The target is a DUF3168 domain-containing protein from Azospirillum doebereinerae.

Target sequence: MRLEAFQDRLHDAGLGTAGIDLFTYAMPSSAIEGVMLRATQTPTPINHEMPGYFPAGSFQLVVRAPDPDSGFTKVQACTVALDIRSETVGGYHVHHCRPRHLPLVSPQADGAGLEFAVTFDVNFSLD

Starting nanobody binder, numbered sequentially: QVQLQESGGGLVQAGGSLRLSCAASGNSYDRGLMGWYRQAPGKEREFVAAITINGLTVYADSVKGRFTISRDNAKNTVYLQMNSLKPEDTAVYYCASGFGKYWGQGTQVTVSS

A model of the two together, with the target as the first chain:
Amino acid sequence: MRLEAFQDRLHDAGLGTAGIDLFTYAMPSSAIEGVMLRATQTPTPINHEMPGYFPAGSFQLVVRAPDPDSGFTKVQACTVALDIRSETVGGYHVHHCRPRHLPLVSPQADGAGLEFAVTFDVNFSLD
Amino acid sequence: QVQLQESGGGLVQAGGSLRLSCAASGNSYDRGLMGWYRQAPGKEREFVAAITINGLTVYADSVKGRFTISRDNAKNTVYLQMNSLKPEDTAVYYCASGFGKYWGQGTQVTVSS
């Protein structure tokens, strides 16, 4: 699943600018603020008896922010923008896209701020 | 720089309504997400509601169904319609933008029983 279409939803909501503070797949390690969509370590299964249907897709939203208030607000807004029900997104029929859990919060590697992570479950079909 | 000015606070009886306004100026990127927070005396500041540039809304559970956030992008203004007010809604209400980078000075809301 290509994550660029989900990035476009964040951009259209005013939640970041691609290449500046909104990224897909990788974010610069030096970025202390930003939003990223990345693949999970769990590959999306293929059901060869139902080709083009993927009920168990996933991706991760990652938010870096300097403090809890800005981080939780940004992660909540991104979560609303990514909460999809029965829409076409970038050539996918997204039946639903929903957060799996509340945000996981951890310090950034250099201690300059916080990192927020939310995994999304995506049930989708190819268009 | 983003500058935020709240208005519309005041004293109201329980069950009443108020409408807060937040006029914003400055960088349109930093105004992509705007919202309201509140702080009661002796309590931590808490999230109330937020709205994206394209109209997606988020509410705290304590205000869902009673409060409505909206925005007028032509006027760079965000509104909080507060209905069915309770004494526990008494707080200073702050407008925020830029993911909490920019804050207004706050407006007092007092709900009497």

All structures and binding effects here are computed, not measured.

## Design 1

Is the binder's Val58 to Ile variant predicted to bind more strongly or more weakly than the starting design? More strongly. In CDR2, valine touches the target's helical Gln76, and isoleucine also reaches Ala77. The extra carbon probably improves hydrophobic packing against that helix. This becomes the current lead.

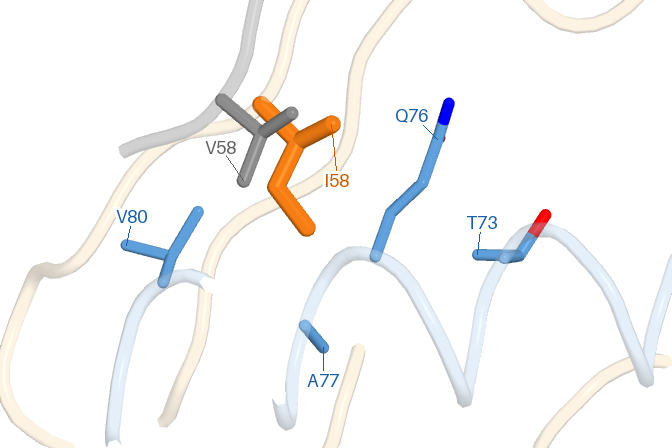
Val58 to Ile, with the old side chain gray, the new one orange, and target Thr73, Gln76, Ala77 and Val80 blue. In every panel, a dashed line is a polar contact in that particular model; the text counts only contacts that most of the models share.

## Design 2

Does Thr52 to Phe hurt predicted binding? Yes, badly. This CDR2 threonine rests against the target's Ala13, and with phenylalanine the binder has no reliable placement. A broad, rigid ring may fit poorly here.

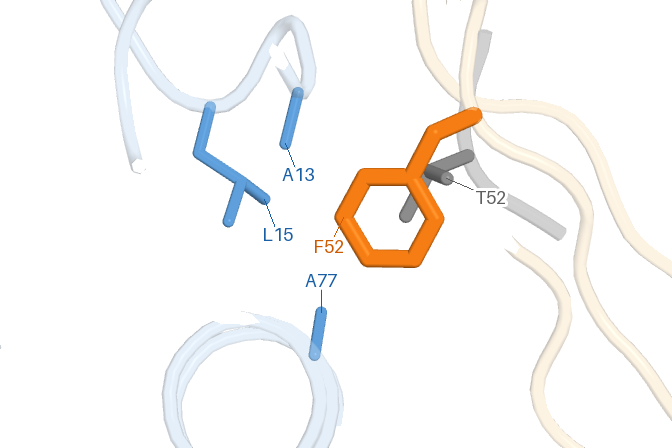
Thr52 to Phe beside target Ala13, Leu15 and Ala77.

## Design 3

Would you expect Gly100 to Asn to push affinity up or down? Up, by prediction. The CDR3 glycine makes no lasting contact, whereas asparagine meets the target's Ser70, plausibly a good neighbor for a small polar group. The binder's Ile53 also gains target Gly14. The current lead takes on Asn100.

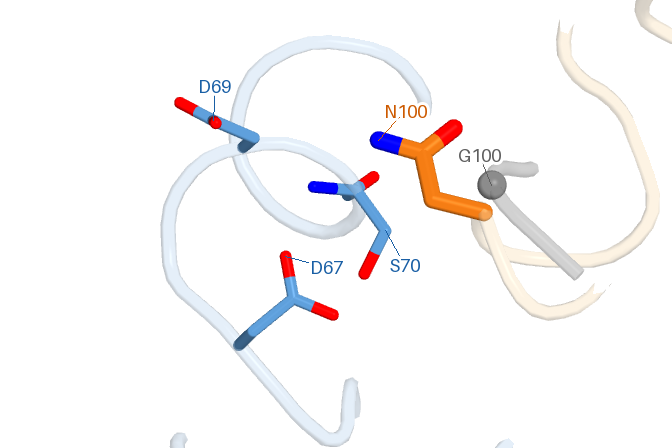
Gly100 to Asn near target Asp67, Asp69 and Ser70.

## Design 4

With Tyr59 to Ser and Phe99 to Trp, is modelled binding stronger or weaker than the current lead's? Stronger. CDR2 position 59 has no stable contact either way. In CDR3, Phe99 touches target Glu33, Ala65, Pro66, Ser70 and Lys74. Tryptophan gives up Pro66 but extends to the strand residues Gly34, Val35 and Val63, while the binder's Ile58 adds target Thr73.

The larger ring may cover this partly hydrophobic surface better, though the mutations are not tested separately. Both carry forward.

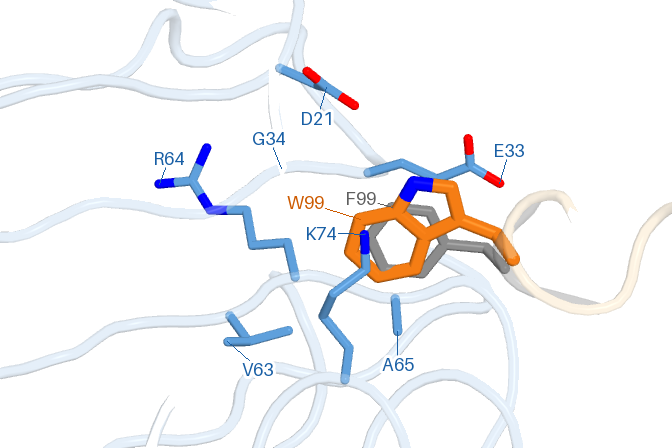
Phe99 to Trp among target Asp21, Glu33, Gly34, Val63, Ala65 and Lys74.

## Design 5

Do Leu33 to Arg and Lys101 to Asn hurt computed binding? Yes, severely, and no dependable complex emerges. The binder's Leu33, in CDR1, had nestled among target Leu15, Thr73, Lys74 and Ala77, while its CDR3 Lys101 formed a salt bridge with target Glu33. The pair puts a charge into a largely nonpolar site and removes the charge behind that bridge, so either could be responsible.

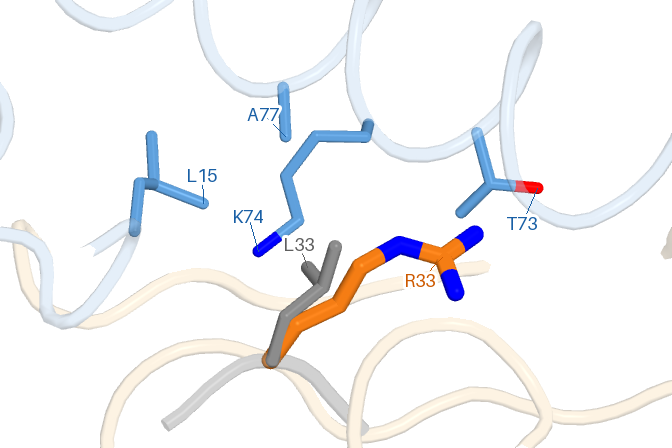
Leu33 to Arg, overlaid on the earlier pose, with target Leu15, Thr73, Lys74 and Ala77.

## Design 6

Do you think Arg31 to Leu with Trp99 to Phe moves predicted affinity up or down? Down. Neither residue at CDR1 position 31 holds onto the target. Phe99 keeps target Glu33, Ala65, Ser70 and Lys74 but loses Gly34, Val35 and Val63. The binder's Tyr29 gains a hydrogen bond to target Asp21, yet Lys101 loses its salt bridge and Ile53 leaves target Gly14.

The smaller ring is the likelier cause, although this pair cannot prove it. The current lead keeps Trp99.

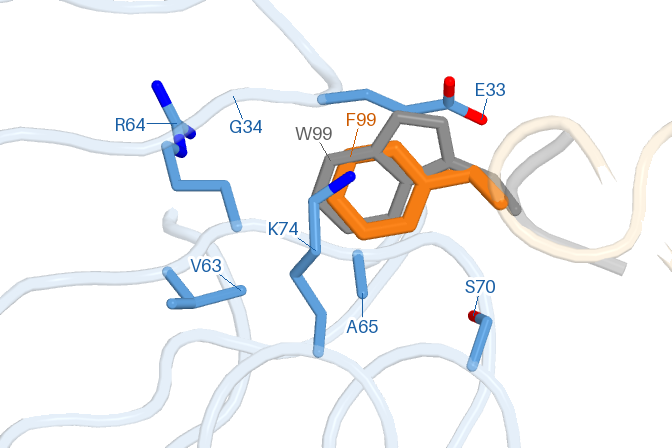
Trp99 to Phe with target Glu33, Gly34, Val63, Ala65, Ser70 and Lys74.

## Design 7

Is the Asn54 to Met variant predicted to be a stronger or weaker binder than the current lead? Much weaker. The CDR2 asparagine lies against target Ala13, and with methionine the binder's position becomes uncertain. That contact alone does not explain so large a drop, but a short polar side chain may help shape the loop.

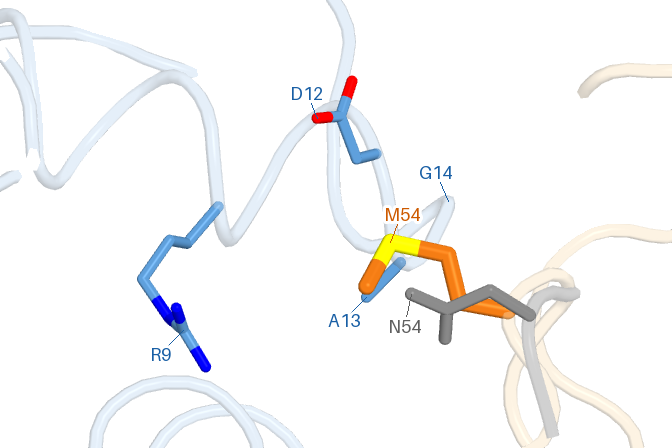
Asn54 to Met, overlaid on the earlier pose, near target Asp12, Ala13 and Gly14.

## Design 8

Does Leu33 to Trp harm modelled binding? Yes, greatly. Leucine's fit between target Leu15 and the helix bearing Thr73, Lys74 and Ala77 gives way to an unresolved binding mode. Tryptophan is hydrophobic too, but probably too bulky for this space.

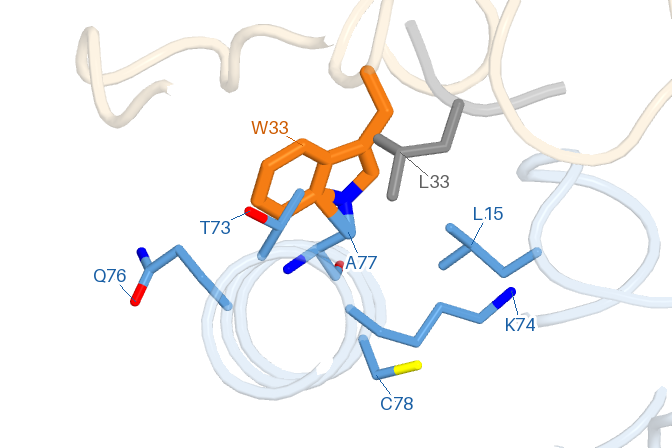
Leu33 to Trp amid target Leu15, Thr73, Lys74 and Ala77.

## Design 9

What is your guess for Gly32 to Ser with Ile58 to Thr: does computed affinity rise or fall? It falls sharply, with no trustworthy arrangement of the partners. The CDR1 glycine had only grazed target Ala13 and Gly14, while Ile58 lay along target Thr73, Gln76, Ala77 and Val80. Serine may crowd a close approach, and threonine offers the helix less nonpolar surface. Their effects cannot be separated.

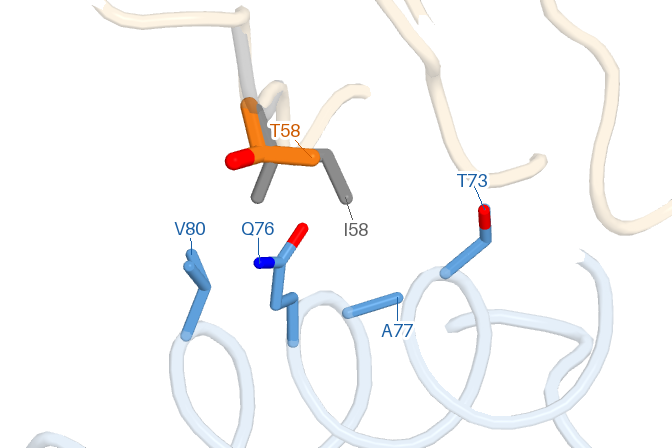
Ile58 to Thr, overlaid on the earlier pose, with target Thr73, Gln76, Ala77 and Val80.

## Design 10

Should the Leu33 to Ala variant bind more strongly or more weakly than the current lead? Far more weakly, by prediction, and it finds no convincing fit. A methyl group probably cannot span the gap that leucine fills between target Leu15 and Ala77. With tryptophan also faring poorly, the site appears selective for size.

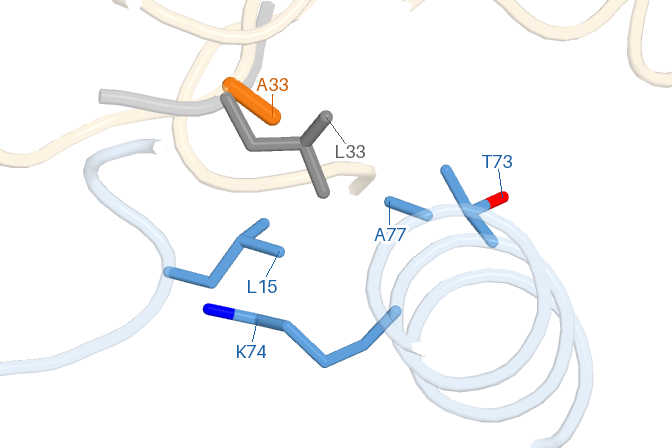
Leu33 to Ala, overlaid on the earlier pose, facing target Leu15, Thr73, Lys74 and Ala77.

## Design 11

Is Asn100 to Tyr expected to hurt binding? Yes, considerably. Asparagine's contact with target Ser70 disappears, and tyrosine finds no lasting replacement. Elsewhere, the binder's Thr52, Ile53 and Ile58 lose target Leu15, Gly14 and Thr73, respectively. These distant losses suggest that a bulky ring here shifts how the whole binder sits.

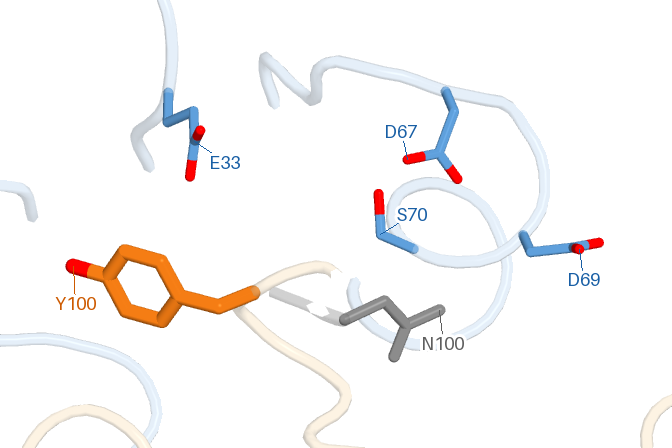
Asn100 to Tyr near target Glu33, Asp67, Asp69 and Ser70.

## Design 12

In your view, do Arg31 to Leu and Thr52 to Met push predicted affinity up or down? Up. Position 31 again makes no sustained contact. Thr52 touches target Ala13 and Leu15, and methionine keeps both while reaching Ala77 and Val80.

A flexible, unbranched side chain can plausibly thread into this hydrophobic patch where phenylalanine's ring could not. The contacts point to Met52, though it is not tested alone. Both mutations join the current lead.

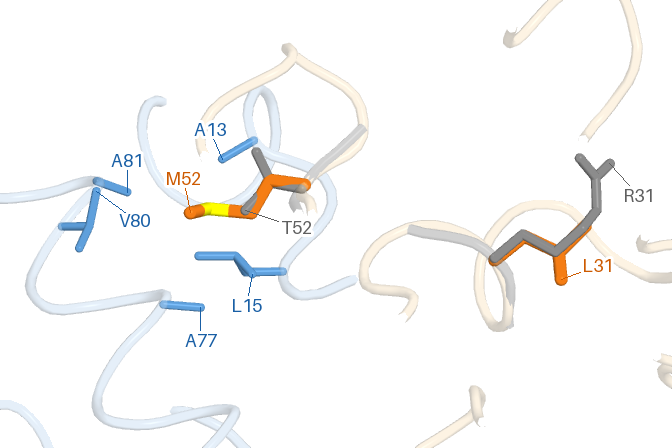
Thr52 to Met and Arg31 to Leu, with target Ala13, Leu15, Ala77 and Val80.

## Design 13

With Asn54 to Met and Leu56 to Phe, is modelled binding stronger or weaker than the current lead's? Much weaker, and the docking is unreliable. Asn54 had touched target Ala13, and Leu56, also in CDR2, had covered target Val80 and Ala81. Met54 alone was already very damaging, so this says little about Phe56 except that it offers no rescue.

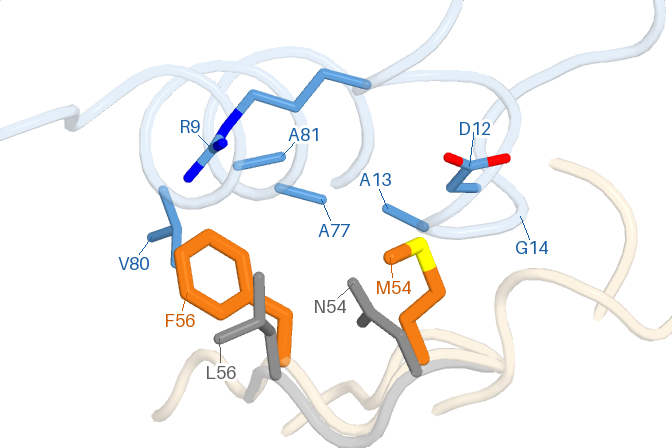
Leu56 to Phe and Asn54 to Met, overlaid on the earlier pose, with target Ala13, Val80 and Ala81.

## Design 14

Does Leu33 to Ser hurt predicted binding? Yes, heavily, leaving no well-defined complex. Small, polar serine presumably cannot replace leucine's packing against target Leu15, Thr73, Lys74 and Ala77. As with alanine, the site is probably left underfilled.

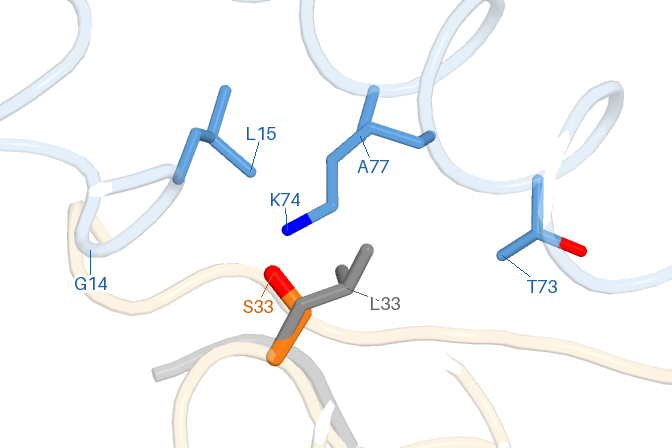
Leu33 to Ser, overlaid on the earlier pose, with target Leu15, Thr73, Lys74 and Ala77.

## Design 15

Which way would you expect Asn54 to Arg to move affinity, up or down? Far down, in the prediction. Asparagine had rested on target Ala13, and the arginine variant cannot be placed with confidence, despite the acidic target Asp12 nearby. Both charged arginine and nonpolar methionine do poorly, which suggests that length or loop geometry matters here.

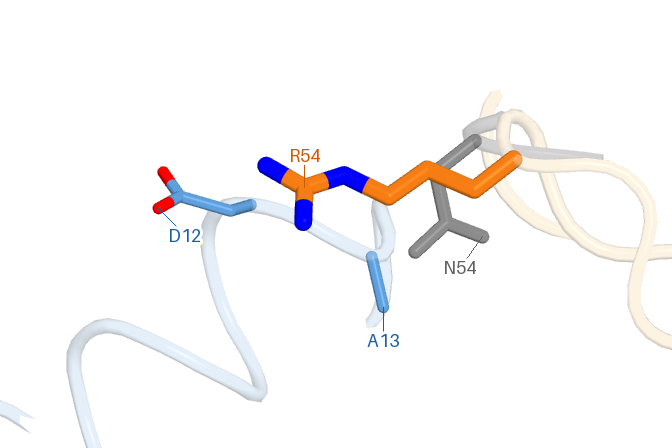
Asn54 to Arg beside target Asp12 and Ala13.

## Design 16

Is the variant with Gly32 to Gln and Asn54 to Arg a stronger or weaker predicted binder than the current lead? Far weaker, with no credible bound structure. Gly32 had skimmed target Ala13 and Gly14, and Asn54 had also touched Ala13. Glutamine could crowd that stretch, but Arg54 alone causes a large drop, so the effect of Gln32 remains unknown.

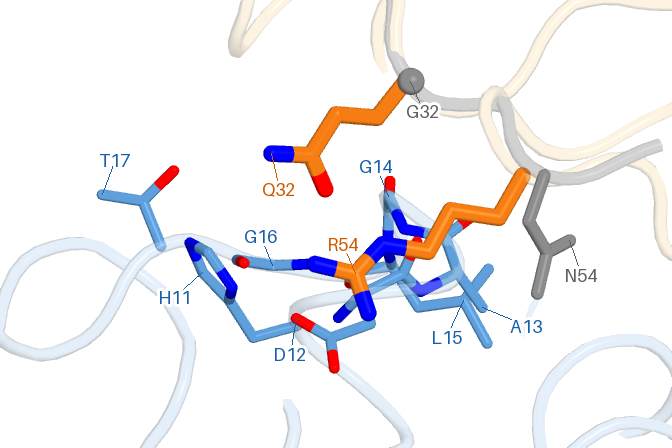
Asn54 to Arg and Gly32 to Gln, overlaid on the earlier pose, near target Asp12, Ala13, Gly14 and Leu15.

## What the predictions favor

Design 12 is the best overall, with a confidently modelled interface and far better predicted binding than the start. It carries Arg31 to Leu, Thr52 to Met, Val58 to Ile, Tyr59 to Ser, Phe99 to Trp and Gly100 to Asn.

Its sequence: QVQLQESGGGLVQAGGSLRLSCAASGNSYDLGLMGWYRQAPGKEREFVAAIMINGLTISADSVKGRFTISRDNAKNTVYLQMNSLKPEDTAVYYCASGWNKYWGQGTQVTVSS

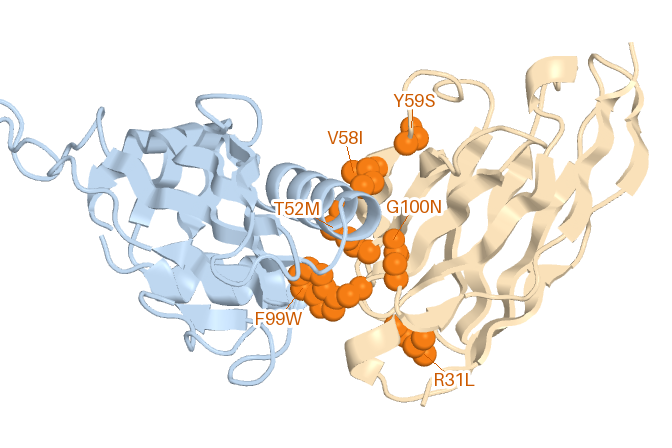
The final complex, with the target pale blue, the binder pale orange, and side chains that differ from the start as orange spheres.

The predictions favor well-fitted aliphatic side chains over the target's Ala13, Leu15 and helix face from Thr73 to Ala81. On the binder, that means leucine at 33, flexible methionine at 52 and isoleucine at 58, with Leu56 alongside. At binder position 99, they favor a large aromatic ring: tryptophan reaches target Gly34, Val35 and Val63, and in the final model hydrogen-bonds to Asp21.

Short polar asparagines suit binder positions 54 and 100, against target Ala13 and Ser70. The final model also retains salt bridges from binder Lys101 to target Glu33 and from framework Arg45 to target Asp69, plus hydrogen bonds from framework Tyr37 to target Thr73 and the Asp69 backbone. None of these three binder residues is tested alone, and positions 31 and 59 show no direct role.

The predictions argue against shrinking or enlarging the binder's Leu33, placing an aromatic ring at 52 or 100, and putting a long side chain at 54. Gly32 is prudent to keep, though it is only ever changed alongside another mutation.